# Design review of a minibinder against a nucleotidyltransferase domain-containing protein

Target, nucleotidyltransferase domain-containing protein: MNPQQVIARRRAEQAALIARAERFAQTLAGELGVDAVVVFGSVARGDFNDCSDIDVLVVAEHLPQRALDRFAVLGDPPDPVRPVAWTPAEWRHERRRANPIAVEALEHGVWLQGPPQALDVSPDG

Starting binder: SRKEKHKRFVLRRVKKIFKRAYKQADETERPAVVKKKKELIDIFLESKTAEELSKKLKKFEEDVKKAGYSKNLTKYLKRVLELMRLFVEEQRQ

A model of the two together, with the target as the first chain:
Amino acid sequence: MNPQQVIARRRAEQAALIARAERFAQTLAGELGVDAVVVFGSVARGDFNDCSDIDVLVVAEHLPQRALDRFAVLGDPPDPVRPVAWTPAEWRHERRRANPIAVEALEHGVWLQGPPQALDVSPDG
Amino acid sequence: SRKEKHKRFVLRRVKKIFKRAYKQADETERPAVVKKKKELIDIFLESKTAEELSKKLKKFEEDVKKAGYSKNLTKYLKRVLELMRLFVEEQRQ
Repeated sequence: MNPQQVIARRRAEQAALIARAERFAQTLAGELGVDAVVVFGSVARGDFNDCSDIDVLVVAEHLPQRALDRFAVLGDPPDPVRPVAWTPAEWRHERRRANPIAVEALEHGVWLQGPPQALDVSPDG
Repeated sequence: SRKEKHKRFVLRRVKKIFKRAYKQADETERPAVVKKKKELIDIFLESKTAEELSKKLKKFEEDVKKAGYSKNLTKYLKRVLELMRLFVEEQRQ
């Protein structure tokens, strides 16, 4: 297989993984108030393998405070989709402290919903 | 009850995780997947308190480190441990 064929196959594989994240995003309950959905991690970077998760950050307005409840309201993500849920305030906080998920989302993220600018509103208003 | 709903949720997710772990395992490791599934489900169902569960999960994790399972199986076992630890934290509230 020549280099062009290898690159095309990797891009198709990545697109298929992202499509699974898109289908998951479509299942999110409307009452959560989802502002953004972003694929991060190895799938977003392109260095995934057969065992990789599809890491997805969901930023939503109306999340439970308790971790297990928050995990449960995301529904039943299909394998290997692995979601993380933050509120907009948590996104801003984690971004300020350079949480690796936030850094990855900004550097390599594949944004399925919501432009990052709405979540990155300056406090100078 | 809320505790019973959370237990059913956790068990359903654990079974799904182990189903994928089994599909991804090679033939030589599949018996270990079945055994570890039973061990973790037994720990989860037999533990009477959050503290007992937490202690048994820690011991299980240390035993897994010593066993030298594949990266793939280790990944799935860590996912189950992570989920059961969320249940522990919920019970401590």

All structures and binding effects described here were computed, and none was measured in an experiment.

1. With K16V/F87D installed, the binder was predicted to be inferior to its parent, the starting design. In the parent, Lys16 on helix 1 formed a salt bridge with target Asp76, and Phe87 on helix 4 rested against target Leu68. The mutant could not be placed reliably on the target. Losing the charge pair or putting a carboxylate beside a leucine could each have hurt.

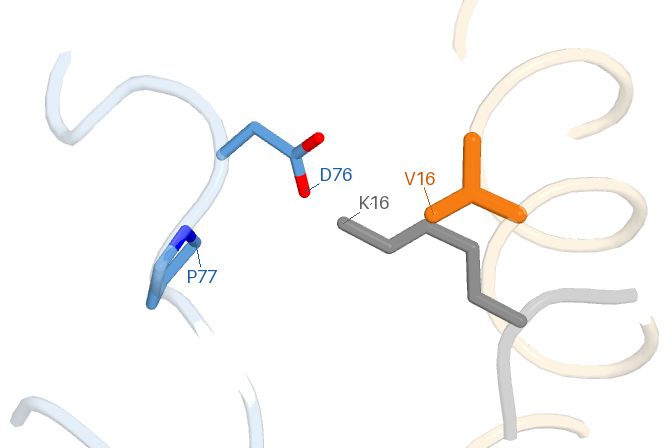
K16V beside target Asp76 and Pro77, with the old side chain in gray, the new one in orange and target residues in blue. Only one of the repeated predictions is pictured each time, with dashes for its possible hydrogen bonds; the discussion ignores those that don't recur across predictions.

2. The modelled effect of R13H/K16Y, relative to the parent, was to reduce binding. Binder Arg13 had hydrogen-bonded to the backbone of target Gly75, next to the aspartate held by binder Lys16. Replacing both long, basic side chains with rings plausibly loosened that hold, although the mutant's position was too uncertain to show new contacts.

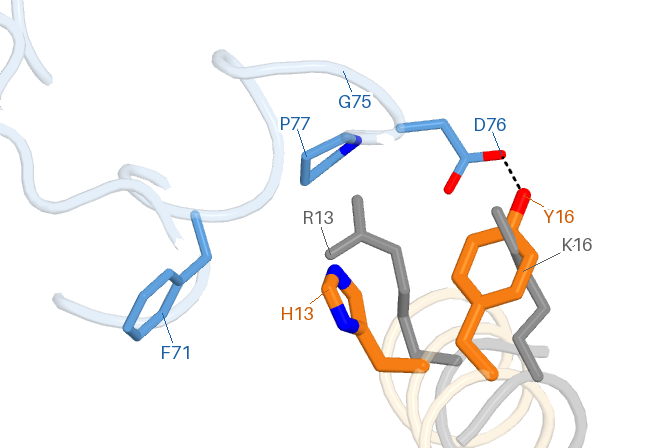
R13H/K16Y with target Phe71, Gly75, Asp76 and Pro77.

3. The complex bearing R13D/K75M was predicted to be far looser than the parent's. The first change put a negative charge near target Asp76, while the second removed a helix 4 lysine that only grazed target Cys51 and Asp53. No dependable binding arrangement emerged. Both changes made the binder less positive, which probably suited this acidic surface poorly.

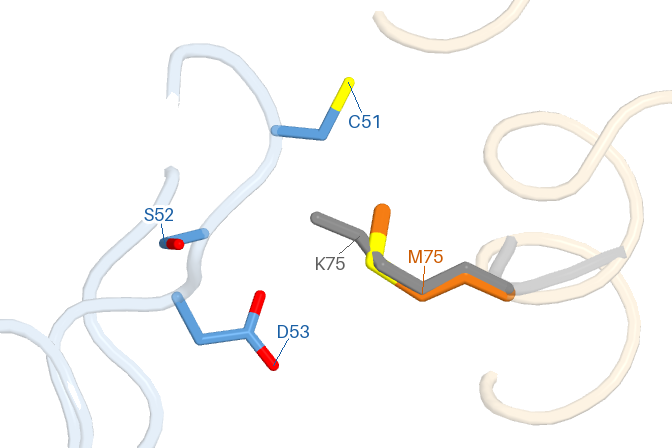
K75M near target Cys51, Ser52 and Asp53, with the mutant laid onto the parent's pose.

4. With F9I, predicted affinity increased greatly. Phe9 on binder helix 1 had lain against target Leu68, Phe71 and Ala72, whereas isoleucine kept only Phe71. Elsewhere, binder Lys5 gained a salt bridge to target Asp69, and binder Lys16 and Arg20 gained hydrogen bonds to the target backbone at Pro77 and Cys51, respectively. Binder Glu82 lost its bridge to target Arg82. The smaller side chain may have let helix 1 seat better along its length. This mutant became the parent.

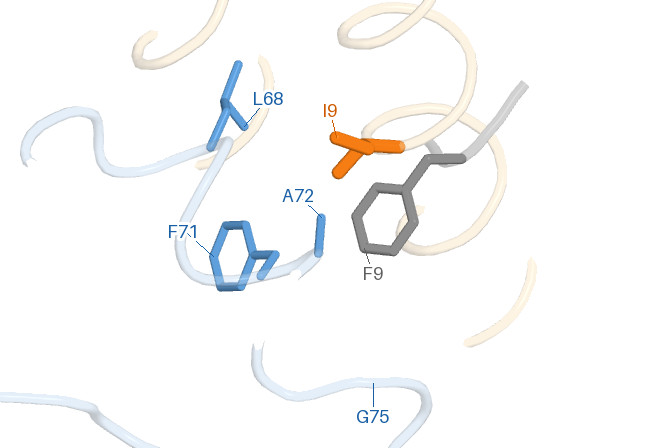
F9I among target Leu68, Phe71, Ala72 and Gly75.

5. Versus the new parent, L83A was predicted to be the weaker binder. Leu83 on binder helix 4 had pressed against target Phe71, and alanine made no lasting contact. Binder Arg20 also lost a salt bridge to target Asp53. New contacts from binder Ile9 to target Ala72 and binder Gln93 to target Arg66 apparently could not compensate, suggesting that the aromatic ring needed a sizeable nonpolar partner.

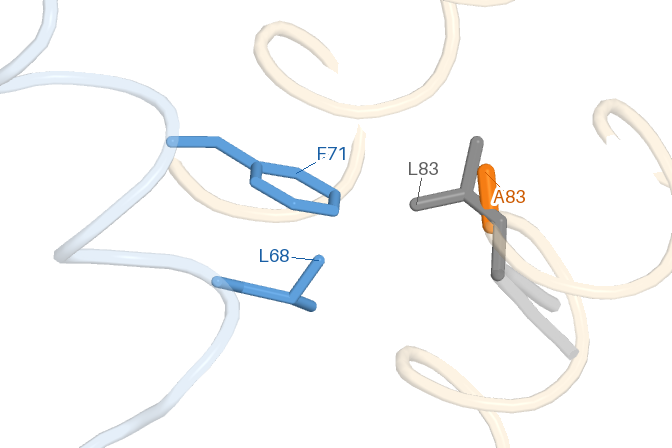
L83A facing target Leu68 and Phe71.

6. Engineered into the parent, K16E/F87L sharply loosened modelled binding. Glu16 lost the lysine's links to target Asp76 and Pro77, and Leu87 did not maintain the phenylalanine's contact with target Leu68. The binder shifted, its Val10 moving from target Leu68 to Phe71 and its Lys5 parting from target Asp69. Repulsion between the new glutamate and the target's acidic loop was a likely contributor, but the two changes were not separated.

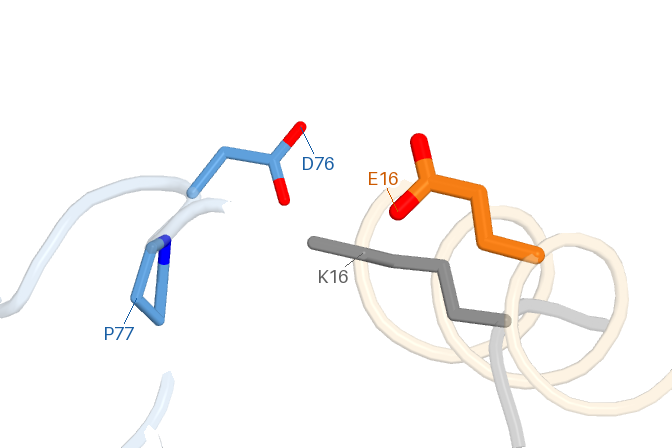
K16E beside target Asp76 and Pro77.

7. With L86V installed, the design was computed to be an inferior binder. Leu86 on binder helix 4 had spanned target Ala67 and Leu68, but valine reached only Leu68. The shorter side chain probably covered less of this nonpolar patch, and valine is also less favorable in a helix.

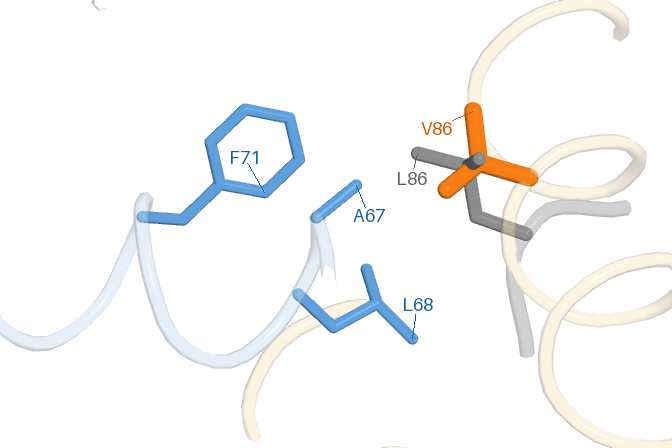
L86V with target Ala67, Leu68 and Phe71.

8. What K16Q did to predicted binding was to reduce it greatly. Glutamine still hydrogen-bonded to target Asp76, but the salt bridge and the bond to the backbone of target Pro77 were gone. Binder Arg79 also stopped leaning on target Arg82. As a lone change, this was direct evidence for the value of binder Lys16, and it suggested that a neutral hydrogen bond could not replace the charge.

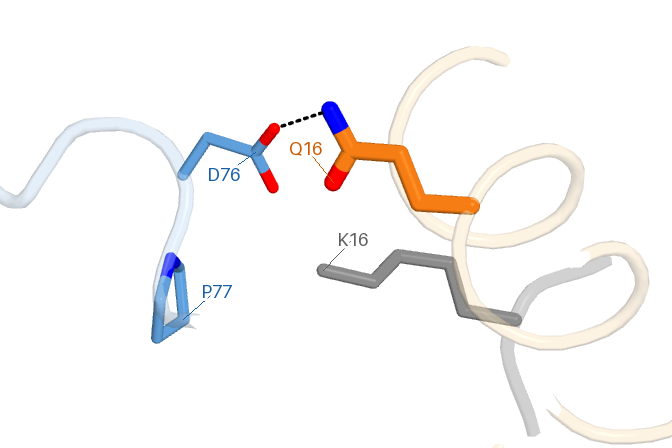
K16Q beside target Asp76 and Pro77.

9. The complex bearing R13S/E90D was predicted to be about as tight as the parent's. Binder Arg13 by now only brushed target Phe71 and Pro77, and serine settled against Phe71. On helix 4, Asp90 kept the glutamate's salt bridge to target Arg66 and its contact with Leu68, though it lay near the like charge of target Asp69. Binder Arg2 replaced Lys5 as that aspartate's partner. The main interactions seemed preserved, and neither change was carried forward.

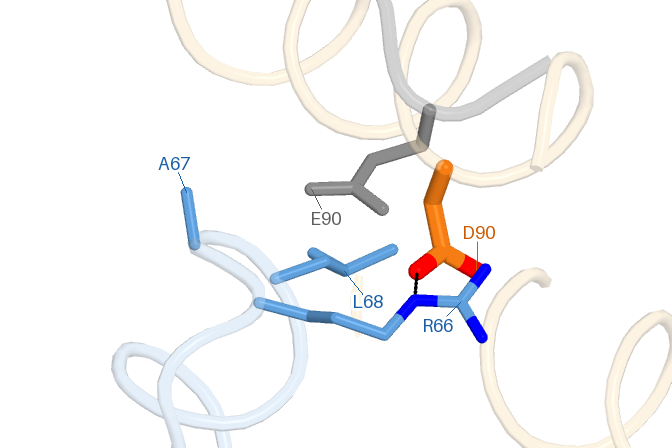
E90D with target Arg66, Ala67 and Leu68.

10. With K5R/R12K, expected affinity rose. On binder helix 1, Arg5 retained the salt bridge to target Asp69, while Lys12 only skimmed target Asp76, with which the arginine had paired. Binder Ile9 gained contact with target Ala72. Arginine's broad charged group may have suited position 5, but the contacts did not clearly explain the gain. Both changes passed into the parent.

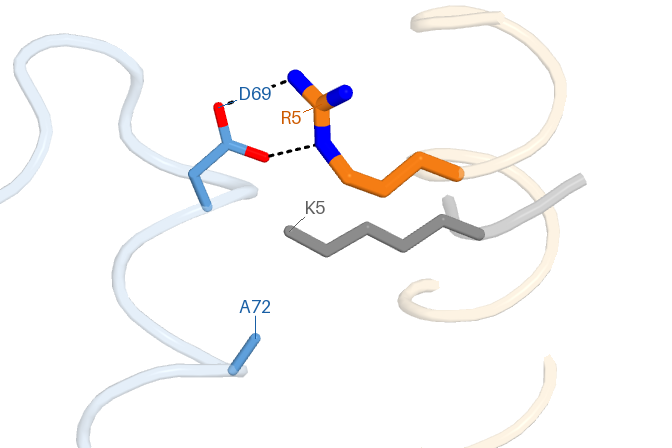
K5R near target Asp69 and Ala72.

11. Against that parent, R8K/R13L/Q24L was predicted to be the stronger binder. All three changes lay on helix 1, where position 8 had no stable target contact before or after. Leu13 took over the arginine's place against target Phe71, and Leu24 the glutamine's against target Cys51. Binder Asn72 also reached Cys51 and binder Glu90 bonded to the backbone of target Ala67, while binder Ile9 left Phe71. Leucines may have matched these nonpolar partners better, though no single change could be credited. This mutant became the parent.

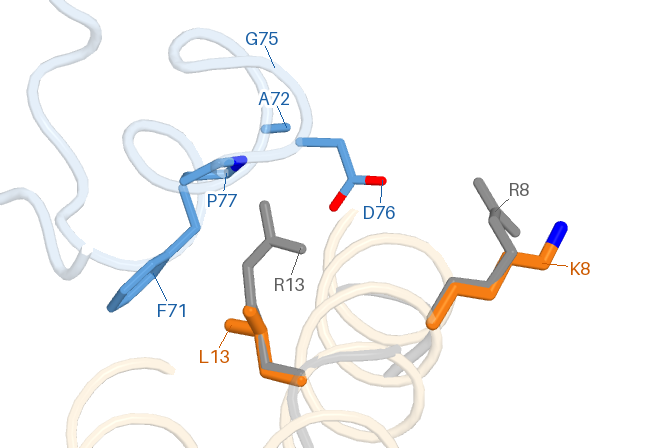
R13L/R8K with target Phe71, Ala72, Gly75, Asp76 and Pro77.

12. Introducing L13I/N72R/R79Y into the parent loosened predicted binding. Ile13 still met target Phe71, and Arg72 still met target Cys51. On helix 4, Tyr79 stayed against target Arg82 and removed a like-charge pairing there, but offered target Asp53 a hydrogen bond in place of a salt bridge. That trade was the most visible possible cause, although the other changes could have contributed.

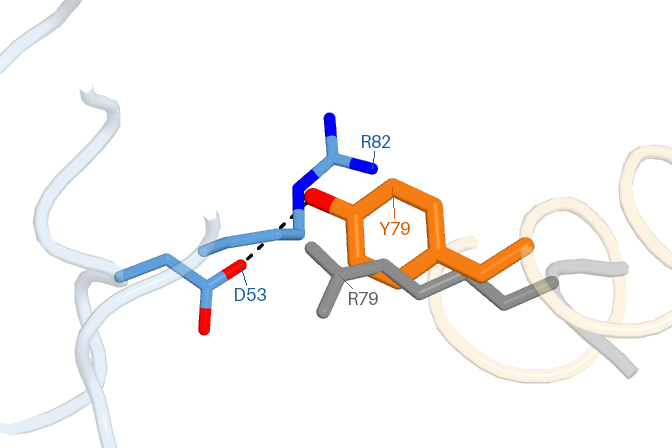
R79Y with target Asp53 and Arg82.

13. Carrying R5N/R20K, the binder was modelled as inferior to the parent. The short, neutral Asn5 lost the salt bridge to target Asp69. Binder Arg20 had bonded to the backbone of target Cys51, lain across Asp79 and Pro80, and paired with Asp79. Lysine still touched Asp79 but bridged to target Asp53 instead. Either disruption could have accounted for the decline.

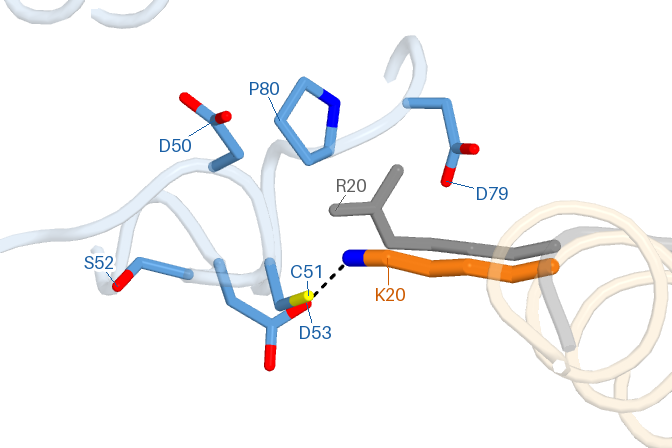
R20K among target Cys51, Asp53, Asp79 and Pro80.

14. Q93L did essentially nothing to computed binding. Gln93, the binder's last residue, had hydrogen-bonded to target Arg66, which leucine hardly reached. A bond made from a probably mobile chain end appeared to be worth little, and the parent was kept.

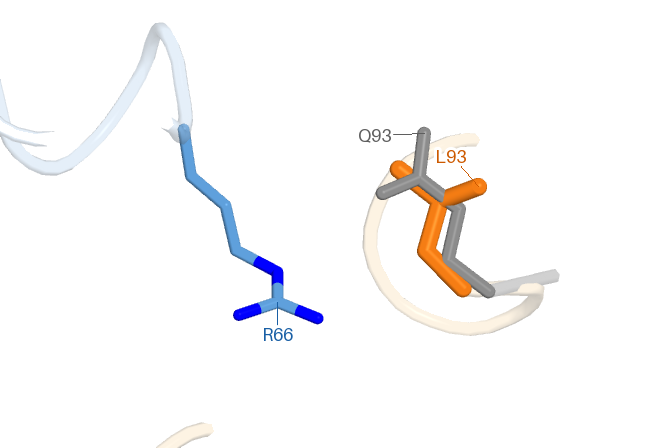
Q93L beside target Arg66.

15. The complex bearing K16W was expected to be looser than the parent's. Tryptophan gave up the lysine's salt bridge and backbone hydrogen bond, making only glancing contact with target Pro77, Pro78 and Asp79. Binder Lys12 and Lys23 picked up bridges to target Asp76 and Asp79, respectively, while binder Glu90 lost its bridge to target Arg66. Neither added bulk nor neighboring lysines seemed able to stand in for binder Lys16.

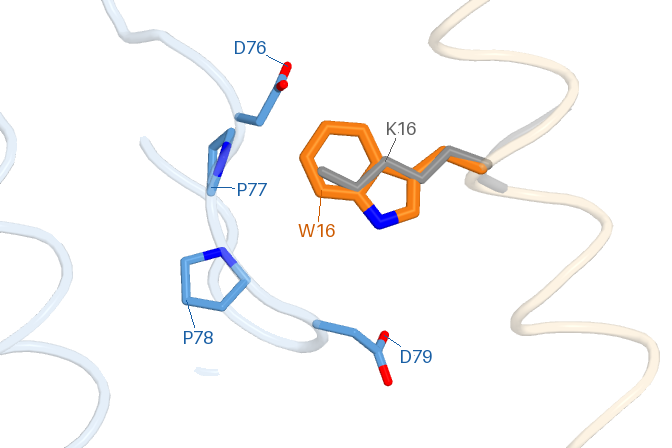
K16W along target Asp76, Pro77, Pro78 and Asp79.

16. With R20K alone, predicted affinity decreased. Lysine again paired with target Asp53, abandoning the arginine's contacts with target Cys51, Asp79 and Pro80, and binder Asn72 also came away from Cys51. Since the charge was unchanged, the result pointed to arginine's reach and its ability to donate hydrogen bonds to separate target loops at once.

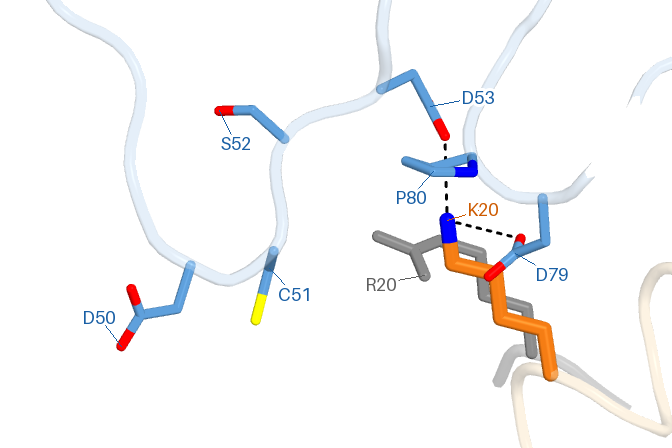
R20K with target Asp50, Cys51, Ser52, Asp53, Asp79 and Pro80.

17. Versus the parent, N72I was predicted to be about as good a binder. Asn72 on binder helix 4 had rested on target Cys51, and isoleucine made only faint contact there. This contact seemed to contribute little, and the change was not retained.

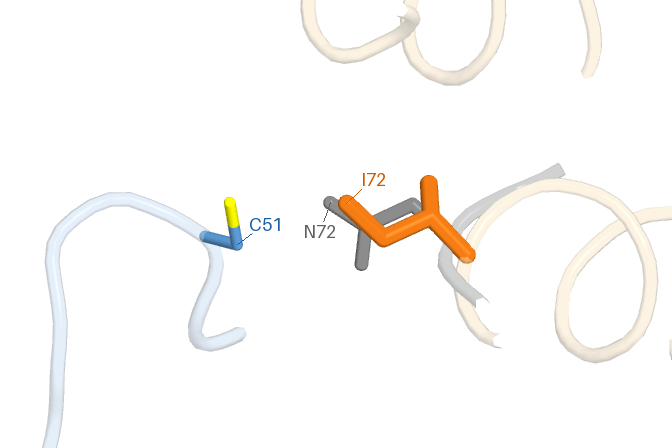
N72I beside target Cys51.

18. Built into the parent, I9Y/L83F/E90Q greatly loosened modelled binding. Tyr9 contacted target Phe71 and Ala72 and bonded to the Phe71 backbone, while binder Phe83 stayed on that residue and binder Leu13 lost it. Gln90 still touched target Arg66 and Leu68 but lacked the salt bridge to Arg66 and the bond to the Ala67 backbone. Binder Glu82 regained its bridge to target Arg82. Crowding by the added rings, loss of the glutamate's charge, or both may have outweighed the new interactions.

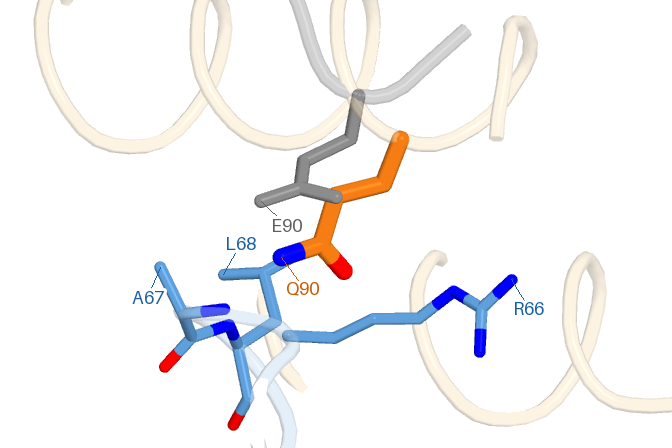
E90Q with target Arg66, Ala67 and Leu68.

19. With Q93E installed, the binder was predicted to be roughly equivalent to the parent. The terminal residue's hydrogen bond to target Arg66 became a salt bridge. An ion pair at a chain end may have gained little in competition with water, consistent with the tolerance of leucine there. The parent was kept.

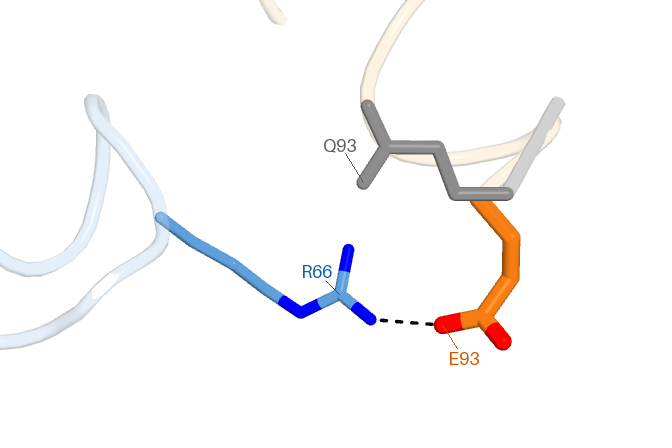
Q93E beside target Arg66.

The best design was mutant 11, which carried K5R/R8K/F9I/R12K/R13L/Q24L relative to the start. It was predicted to bind far better than the starting design, with a confidently modelled interface.

Final binder: SRKERHKKIVLKLVKKIFKRAYKLADETERPAVVKKKKELIDIFLESKTAEELSKKLKKFEEDVKKAGYSKNLTKYLKRVLELMRLFVEEQRQ

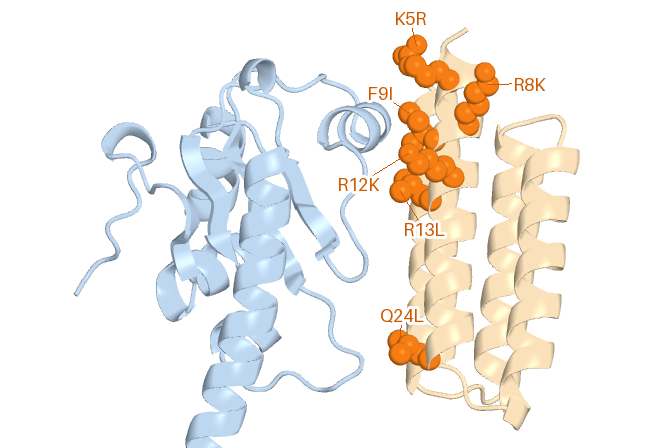
The whole final complex, with the target in pale blue, the binder in pale orange and side chains that differ from the start as orange spheres.

Overall, the predictions favored a binder whose helices 1 and 4 covered target Ala67, Leu68, Phe71 and Ala72 with nonpolar side chains of suitable size. Isoleucine served much better than phenylalanine at binder position 9, whereas shortening binder Leu83 or Leu86 was costly. Binder His6, Val10 and Phe87 surrounded target Leu68, and binder Leu13 and Leu24 met target Phe71 and Cys51, respectively, although none of these binder positions was changed alone.

Around that patch, the predictions favored positive charges facing the target's aspartates. The clearest cases were lysine at binder position 16 for target Asp76 and arginine at position 20 for target Asp79 and the Cys51 backbone. Combined changes gave more tentative support to binder Arg5 opposite target Asp69, binder Arg79 opposite target Asp53, and an acidic residue at position 90 opposite target Arg66. Binder positions 72 and 93 tolerated the single changes tried. The changes to avoid in the binder were neutral or acidic replacements for Lys16, lysine in place of Arg20, smaller side chains at 83 and 86, and probably aromatic bulk at position 9.